# Nanobody variants against ferrous iron transport protein A

The target is ferrous iron transport protein A from Thermoproteota.

Target sequence: MDLGRLVPLVTMRPGQRGRIVILDVGRGKARRLMEMGLLPGETVDVVSNSIGPVVVRVRGIILALGRNVASRIWVEVM

Starting nanobody, numbered sequentially along the chain: DVQLQASGGGSVQAGGSLRLSCVASQNLSAGTILGWYRQVPGSQRERVALIGKGNTLNAGSVEGRFTISRDNAKNSIYLQMNNLKPEDSAVYYCRAEHDSIYWGQGTQVTVSS

Modelled complex:
Amino acid sequence: MDLGRLVPLVTMRPGQRGRIVILDVGRGKARRLMEMGLLPGETVDVVSNSIGPVVVRVRGIILALGRNVASRIWVEVM
Amino acid sequence: DVQLQASGGGSVQAGGSLRLSCVASQNLSAGTILGWYRQVPGSQRERVALIGKGNTLNAGSVEGRFTISRDNAKNSIYLQMNNLKPEDSAVYYCRAEHDSIYWGQGTQVTVSS
Repeated sequence: MDLGRLVPLVTMRPGQRGRIVILDVGRGKARRLMEMGLLPGETVDVVSNSIGPVVVRVRGIILALGRNVASRIWVEVM
Repeated sequence: DVQLQASGGGSVQAGGSLRLSCVASQNLSAGTILGWYRQVPGSQRERVALIGKGNTLNAGSVEGRFTISRDNAKNSIYLQMNNLKPEDSAVYYCRAEHDSIYWGQGTQVTVSS
């Protein structure tokens, strides 16, 4: 199996999809993100990413993530 | 290029423990994602555990039994494997996500029932 490159979510372009691999944040923040649907193994679609929050879709729900948080969410680009 | 050397494998009875080590040939930043993967001959290599700067992730099958850790001063990561089961038998590979993907050569773990 070809195990793909891991990149921070904050580096992904609109229209790209990724599979969440690791939430490299503190435990409380990780729990909150997972409660919002950002779980390891879940697919996330990048809706917008310019100078403000990274906007993603996960399980049909739109979420806005601060860039610091998005820089610590590691994804496998699909 | 980064060279990774894995060690610490061996044979152990079910319920036993082993500690794997992986040493990188050069200093890797704290933000580098490091991990352990395993493979049984004829099967795909599977993710076992990952460690980043401030968090870790275990595969569900090893949750509560395996602990990944890192020692940046020694350019090393470790996998403490407790309560080993026969299905944990595999070649274990360390992996670094640096400027490219680097793999260690692997260390065999064999768990007998």

All structures here are predicted, and every binding outcome is computed from them rather than measured.

## 1. G52N

G52N, in the binder's CDR2, is predicted to be deleterious. Gly52 lies just within reach of target Ile22 and Asp24, and with asparagine there the complex cannot be modelled reliably. There may be too little room for a side chain.

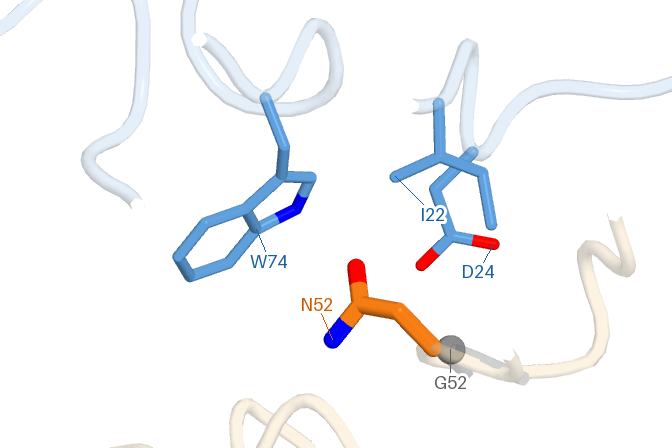
G52N overlaid on the baseline pose, with the old residue gray, the new one orange and target Ile22, Asp24 and Trp74 blue. The close-ups each come from a single predicted structure, whose polar contacts are dashed; the text counts only contacts that most of the models share.

## 2. G31L, G52L and N55M

Together, G31L, G52L and N55M weaken the modelled interaction. In the baseline, CDR1 Gly31 grazes target Trp74, Gly52 grazes target Ile22 and Asp24, and CDR2 Asn55 hydrogen-bonds to target Leu23 and Asp24. The variant has no dependable pose, and the effects of its three hydrophobic replacements cannot be separated.

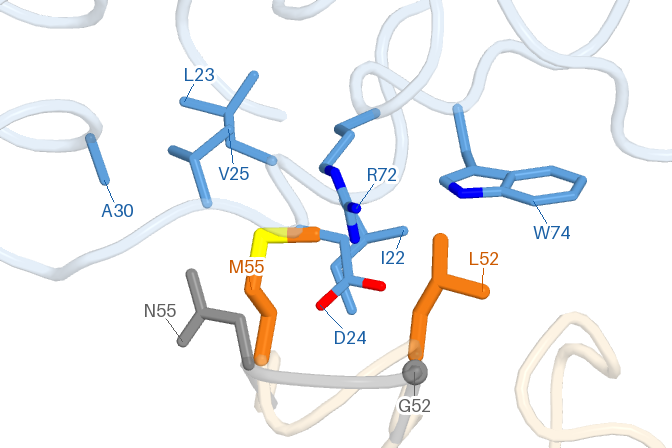
N55M and G52L overlaid on the baseline pose near target Ile22, Leu23, Asp24 and Trp74.

## 3. N55L

N55L is predicted to be deleterious. Binder Asn55 packs against target Asp24, bonds to it through its own backbone, and also hydrogen-bonds to the backbone of target Leu23. Leucine is similar in size but lacks a polar tip, which may be what this site needs. The variant's pose is too uncertain to confirm that.

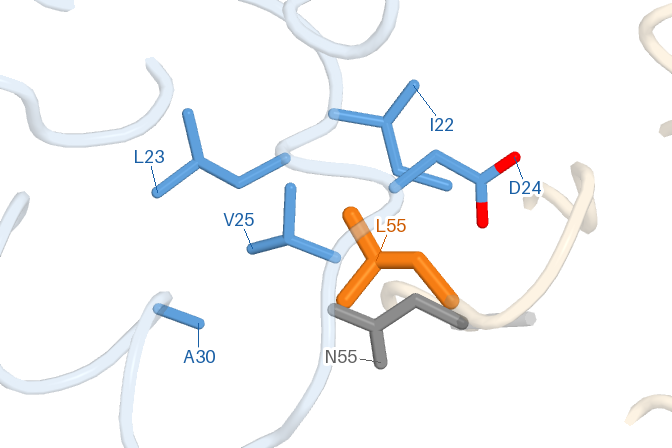
N55L overlaid on the baseline pose beside target Leu23, Asp24 and Val25.

## 4. K53W

With K53W in CDR2, the modelled interaction gets weaker. Lys53 reaches target Asp24 through a backbone hydrogen bond, which tryptophan could in principle keep. No trustworthy pose emerges, so it is only an inference that a rigid ring fits less well than a flexible, charged chain.

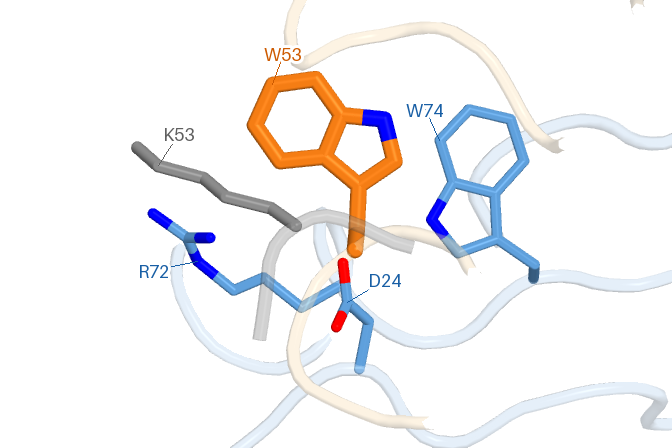
K53W overlaid on the baseline pose near target Asp24, Arg72 and Trp74.

## 5. L50R

The prediction for L50R is deleterious. Leu50, in CDR2, lightly touches Val21 and Ile22 on a target strand. Arginine probably brings unwelcome length and charge to this hydrophobic patch, although the variant cannot be placed with confidence.

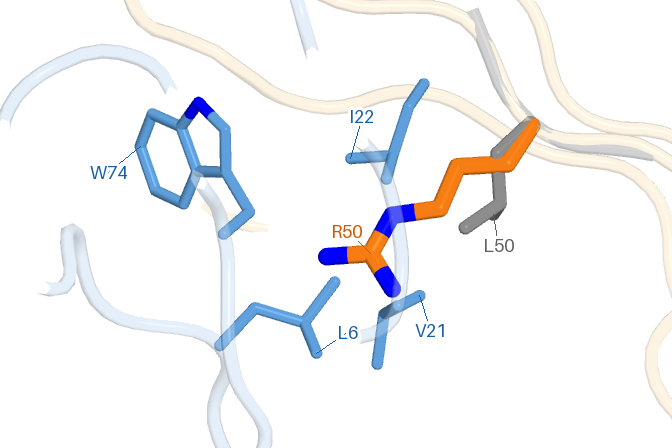
L50R overlaid on the baseline pose near target Leu6, Val21, Ile22 and Trp74.

## 6. L57T

L57T, in CDR2, is predicted to be beneficial. Leu57 packs against target Val21 and Pro40, whereas the shorter threonine rests on target Ile22. Binder Leu50 now packs against target Val21, suggesting that the smaller side chain lets CDR2 settle better along the strand. This variant becomes the baseline.

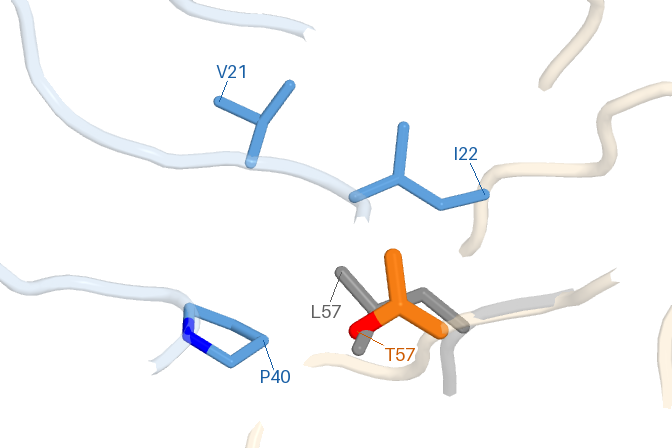
L57T with target Val21, Ile22 and Pro40.

## 7. G31D

G31D is predicted to be neutral. In this baseline, binder Gly31 has no consistent contact, and aspartate only brushes target Trp74. The added charge finds no steady partner, and the mutation is not kept.

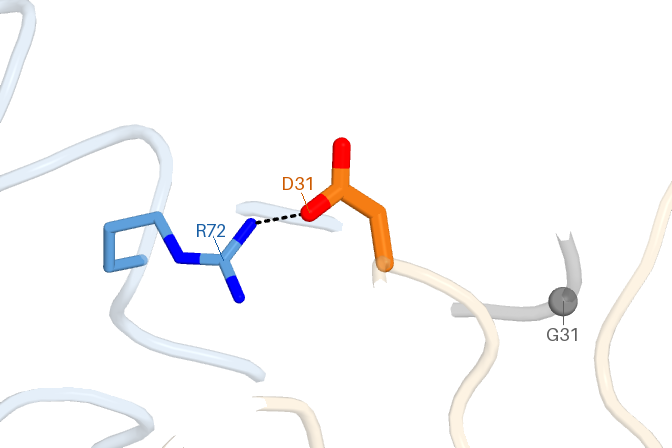
G31D near target Arg72, with the baseline binder overlaid on the variant's pose.

## 8. T32Y, K53R and D99R

The modelled interaction gets weaker with T32Y, K53R and D99R combined. CDR1 position 32 has no steady contact before or after. Binder Arg53 keeps the backbone bond to target Asp24 and adds packing and a salt bridge there, but approaches the like-charged target Arg72. In CDR3, Arg99 lacks the backbone bond that Asp99 makes to target Arg5.

Binder Asn55 gains a bond to the backbone of target Val25, yet it and Gly54 lose their backbone bonds to target Asp24, and binder His98 loses one to target Arg5. These losses may outweigh the salt bridge, but no single mutation can be blamed.

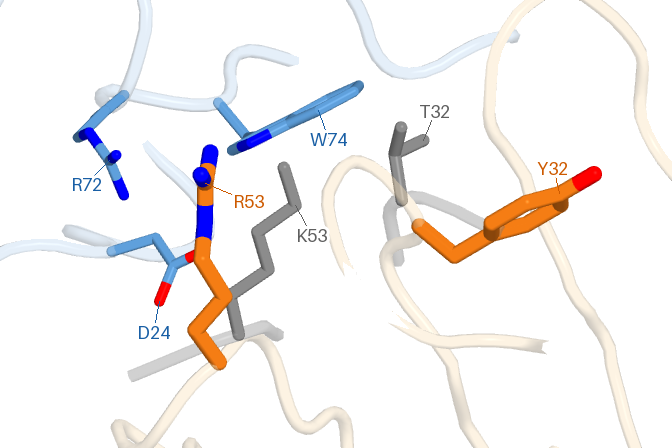
K53R and T32Y with target Asp24, Arg72 and Trp74.

## 9. G54Y

G54Y, in CDR2, makes the modelled interaction stronger. Gly54 offers only a backbone hydrogen bond to target Asp24. Tyrosine keeps that bond and packs against target Asp24, Val25 and Arg72. The broad ring probably covers surface that glycine leaves open, more than offsetting the loss of binder Leu50's packing on target Val21. The new baseline carries L57T and G54Y.

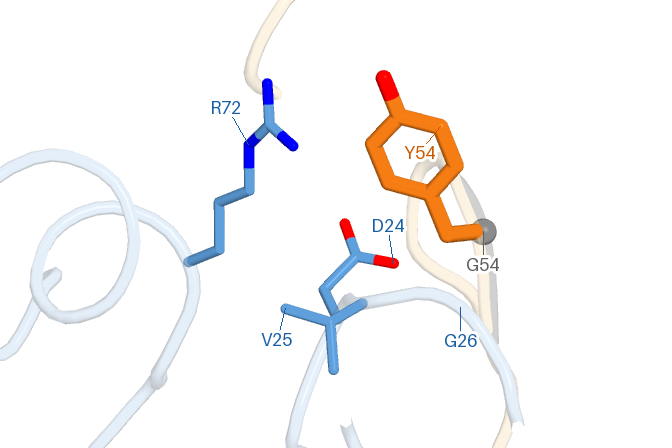
G54Y with target Asp24, Val25, Gly26 and Arg72.

## 10. I33L

The predicted effect of I33L in CDR1 is neutral. Ile33 packs against target Trp74. Leucine does too and also reaches target Leu6 and Ile22, while binder Glu97 gains contact with target Trp74. The extra contacts bring no clear advantage, so either hydrophobic shape seems adequate. Ile33 stays.

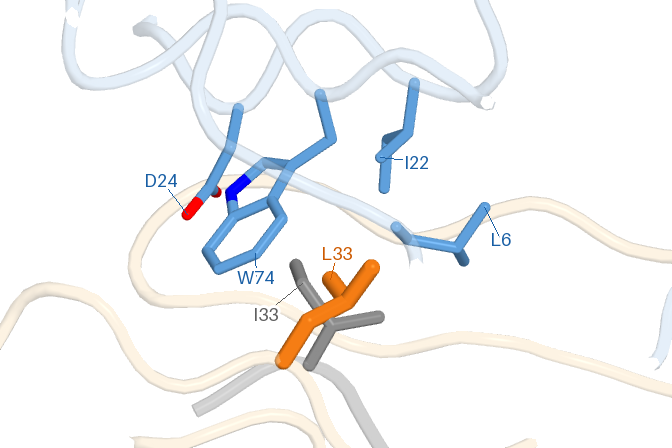
I33L with target Leu6, Ile22, Asp24 and Trp74.

## 11. G31W

G31W is predicted to be deleterious. Binder Gly31 skims target Trp74 in the current baseline, but tryptophan makes no lasting contact at all. So small a contact change does not explain the result.

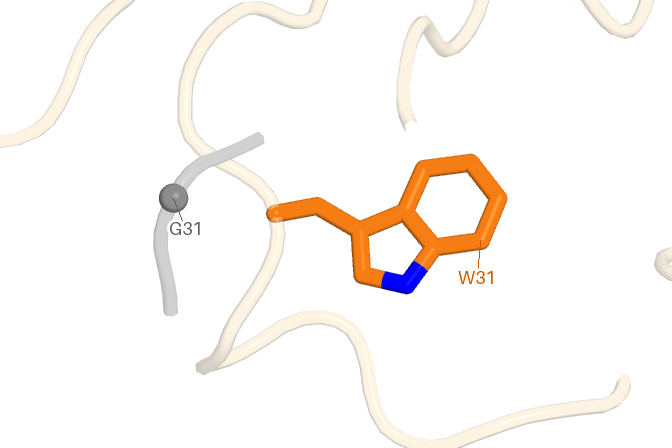
G31W with the baseline binder overlaid on the variant's pose and no target residue close enough to draw.

## 12. D99L

D99L weakens the modelled interaction. The backbone bond from binder Asp99 to target Arg5 disappears, and leucine finds no replacement contact. Elsewhere, binder Tyr54 gains packing on target Gly26 and binder Asn55 on target Ile22, without making up the difference. An acidic residue may help position CDR3 beside the positively charged target Arg5.

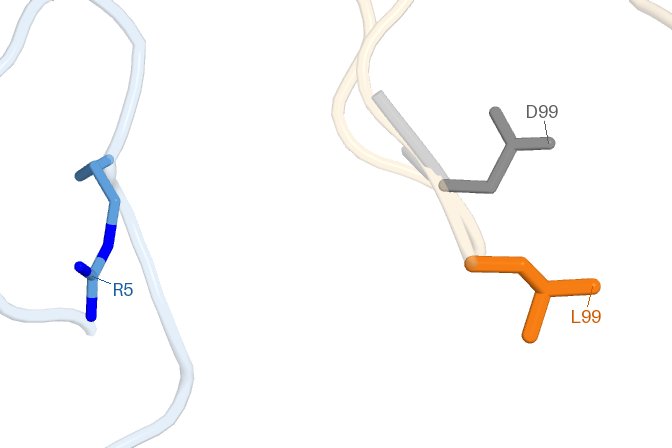
D99L with target Arg5.

## 13. I101L

I101L, in CDR3, leaves the modelled interaction essentially unchanged. Both side chains pack against target Arg5, and Ile101 is retained. Binder Asp99 loses its backbone bond to target Arg5 here too, so that bond alone is unlikely to explain the D99L result.

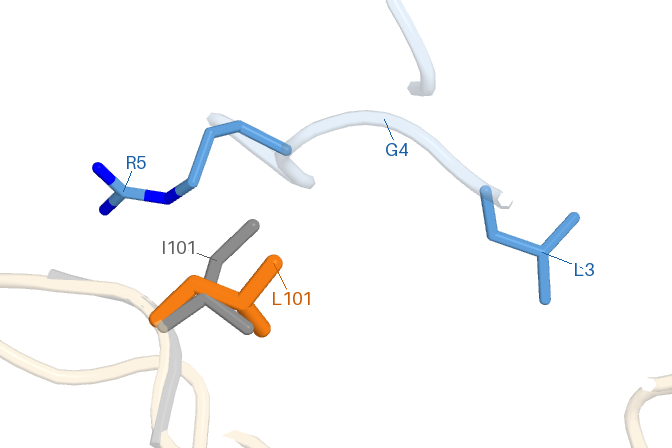
I101L with target Leu3, Gly4 and Arg5.

## 14. G52L

On its own, G52L is predicted to be deleterious. Where binder Gly52 has only glancing contacts, leucine packs against target Ile22, Asp24 and Trp74. Binder Ile33 and Leu50 gain packing on target Leu6 and Val21 respectively, and binder Lys53 forms a salt bridge with target Asp24.

However, binder Lys53 and Tyr54 both lose their backbone bonds to target Asp24, and Tyr54 stops packing against it. Taken with G52N, this suggests that a side chain at position 52 displaces the CDR2 backbone.

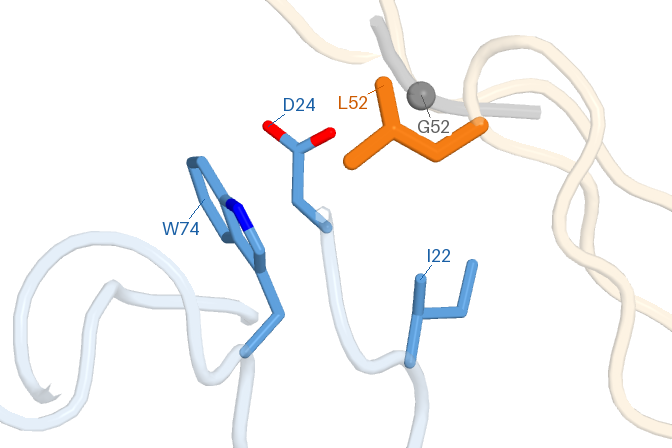
G52L with target Ile22, Asp24 and Trp74.

## 15. N55R, T56I and I101L

Combining N55R, T56I and I101L gives a weaker modelled interaction. Binder Arg55 keeps the backbone bond to target Asp24 and packs against target Ile22 and Ala30, but lacks Asn55's bond to the backbone of target Leu23. CDR2 position 56 only grazes target Ile22 either way, and binder Leu101 loosens to light contact with target Asp2 and Arg5.

Binder Thr57 also loses its packing on target Ile22, while binder Tyr54 gains some on target Gly26. Since I101L alone is predicted to be neutral, the CDR2 mutations are the likelier cause, though neither is isolated.

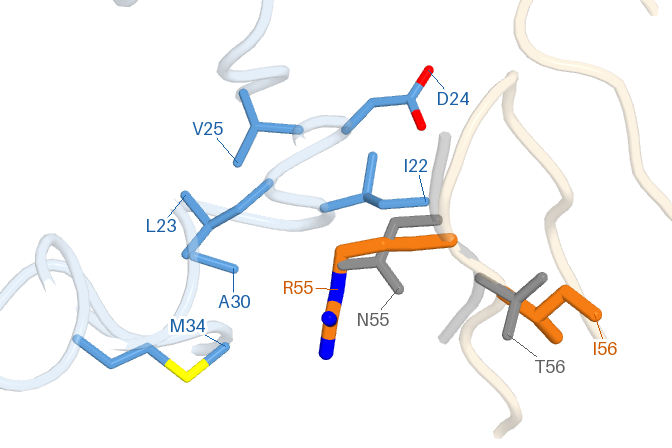
N55R and T56I with target Ile22, Leu23, Asp24 and Ala30.

## 16. I33L, Y54G and T57N

The set I33L, Y54G and T57N is predicted to be deleterious. Binder Leu33 adds target Leu6 to its contact with Trp74. Binder Asn57 keeps the packing on target Ile22 and bonds to the backbone of target Val21. Binder Gly54, however, gives up the tyrosine's packing and backbone bond, leaving a faint touch on target Asp24.

Binder Leu50 and Glu97 gain packing, but binder Arg47, Asn55 and Arg95 lose contacts with target Val21, Asp24 and Gly4 respectively. Removing the tyrosine is a plausible cause given variant 9, although T57N may contribute.

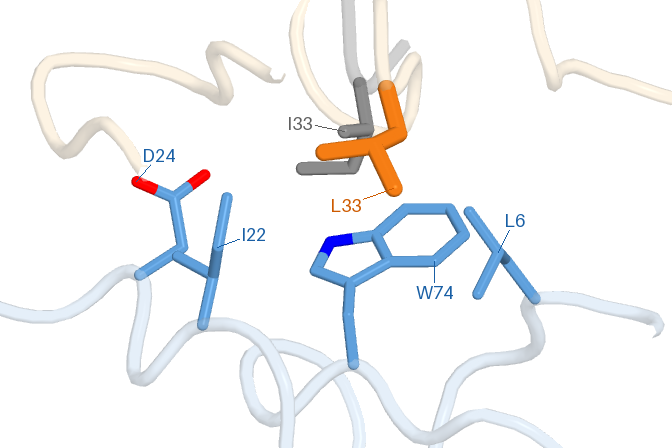
I33L with target Leu6, Ile22, Asp24 and Trp74.

## 17. G31D, K53R and E97D

With G31D, K53R and E97D together, the modelled interaction gets stronger. Binder Asp31 replaces a light touch on target Trp74 with a salt bridge to target Arg72. Binder Arg53 keeps the backbone bond to target Asp24 and again lies near target Arg72, where Asp31 may offset the repulsion. In CDR3, the shorter Asp97 gives up Glu97's packing and salt bridge with target Arg5, but still packs against target Leu6 and hydrogen-bonds to its backbone.

Binder Leu50 regains packing on target Val21, and binder Arg95 adds a bond to the backbone of target Leu3. G31D alone is predicted to be neutral on an earlier baseline, and the other two are not isolated, so the credit belongs to the set. All three join the baseline.

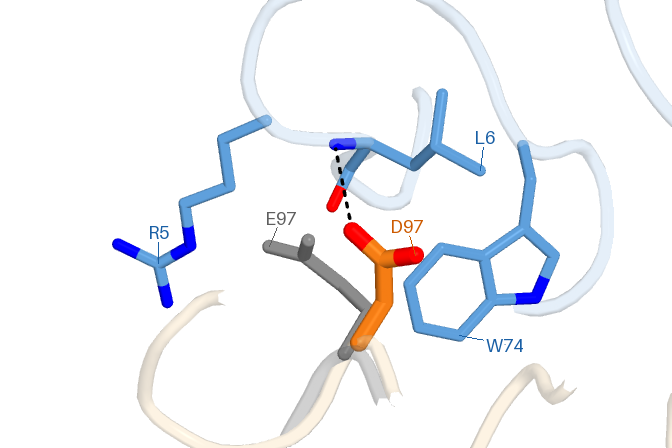
E97D with target Arg5, Leu6 and Trp74.

## 18. N55D

N55D is predicted to be neutral. Binder Asp55 keeps the backbone bond to target Asp24 and trades the bond to target Leu23 for bonds to the backbone of target Val25, Gly26 and Arg27. It also packs against target Leu23, Asp24 and Gly26. Repulsion from the nearby target Asp24 may cancel these gains, and Asn55 stays.

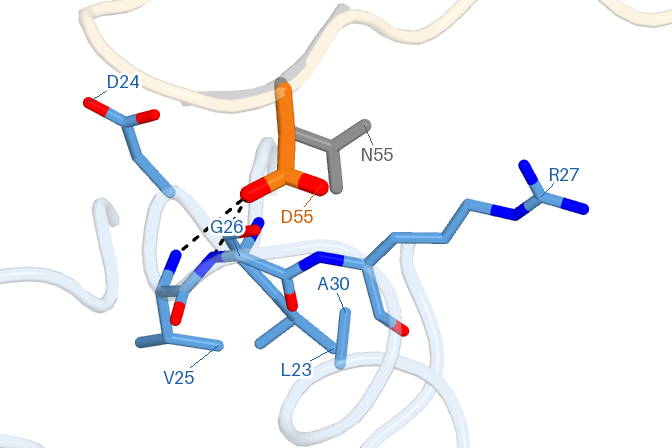
N55D with target Leu23, Asp24, Val25, Gly26 and Arg27.

## What the predictions favor

The best design is variant 17, carrying G31D, K53R, G54Y, L57T and E97D. Its modelled interaction is far stronger than the starting nanobody's, with moderate confidence in the interface.

Final sequence: DVQLQASGGGSVQAGGSLRLSCVASQNLSADTILGWYRQVPGSQRERVALIGRYNTTNAGSVEGRFTISRDNAKNSIYLQMNNLKPEDSAVYYCRADHDSIYWGQGTQVTVSS

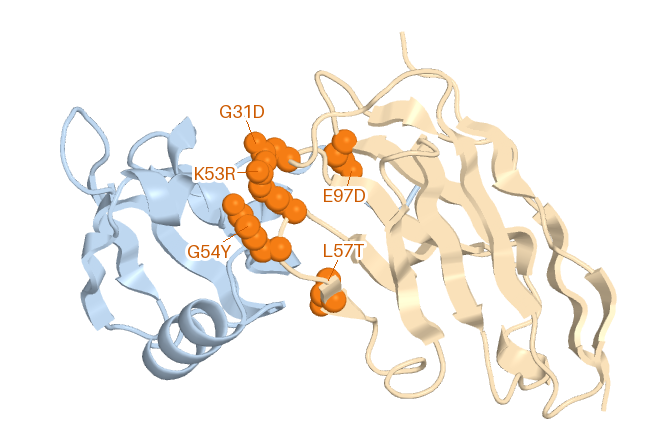
The final complex, with the target pale blue, the binder pale orange and side chains that differ from the start as orange spheres.

Around target Asp24, the predictions favor backbone hydrogen bonds from binder positions 53 to 55. That goes with glycine at 52, lysine or arginine at 53, tyrosine at 54, and asparagine or aspartate at 55. Target Val21 and Ile22 suit binder Leu50 and the compact Thr57, while target Trp74 accepts isoleucine or leucine at binder position 33. Binder Asp31 pairs with target Arg72, with a predicted benefit seen only alongside Arg53 and Asp97.

At the target's N-terminus, binder Arg95 and Asp97 supply polar groups for the backbone of target Leu3, Gly4 and Leu6. Isoleucine or leucine at binder position 101 packs against target Arg5, and aspartate is favored at 99. Framework Tyr37, Gln44 and Arg47 contact target Leu3, Met1 and Val21 respectively, but remain unvaried.

The predictions disfavor asparagine or leucine at binder position 52, arginine at 50, tryptophan at 31 or 53, and leucine at 55 or 99. Above all, they argue against adding contacts at the expense of CDR2's backbone bonds to target Asp24.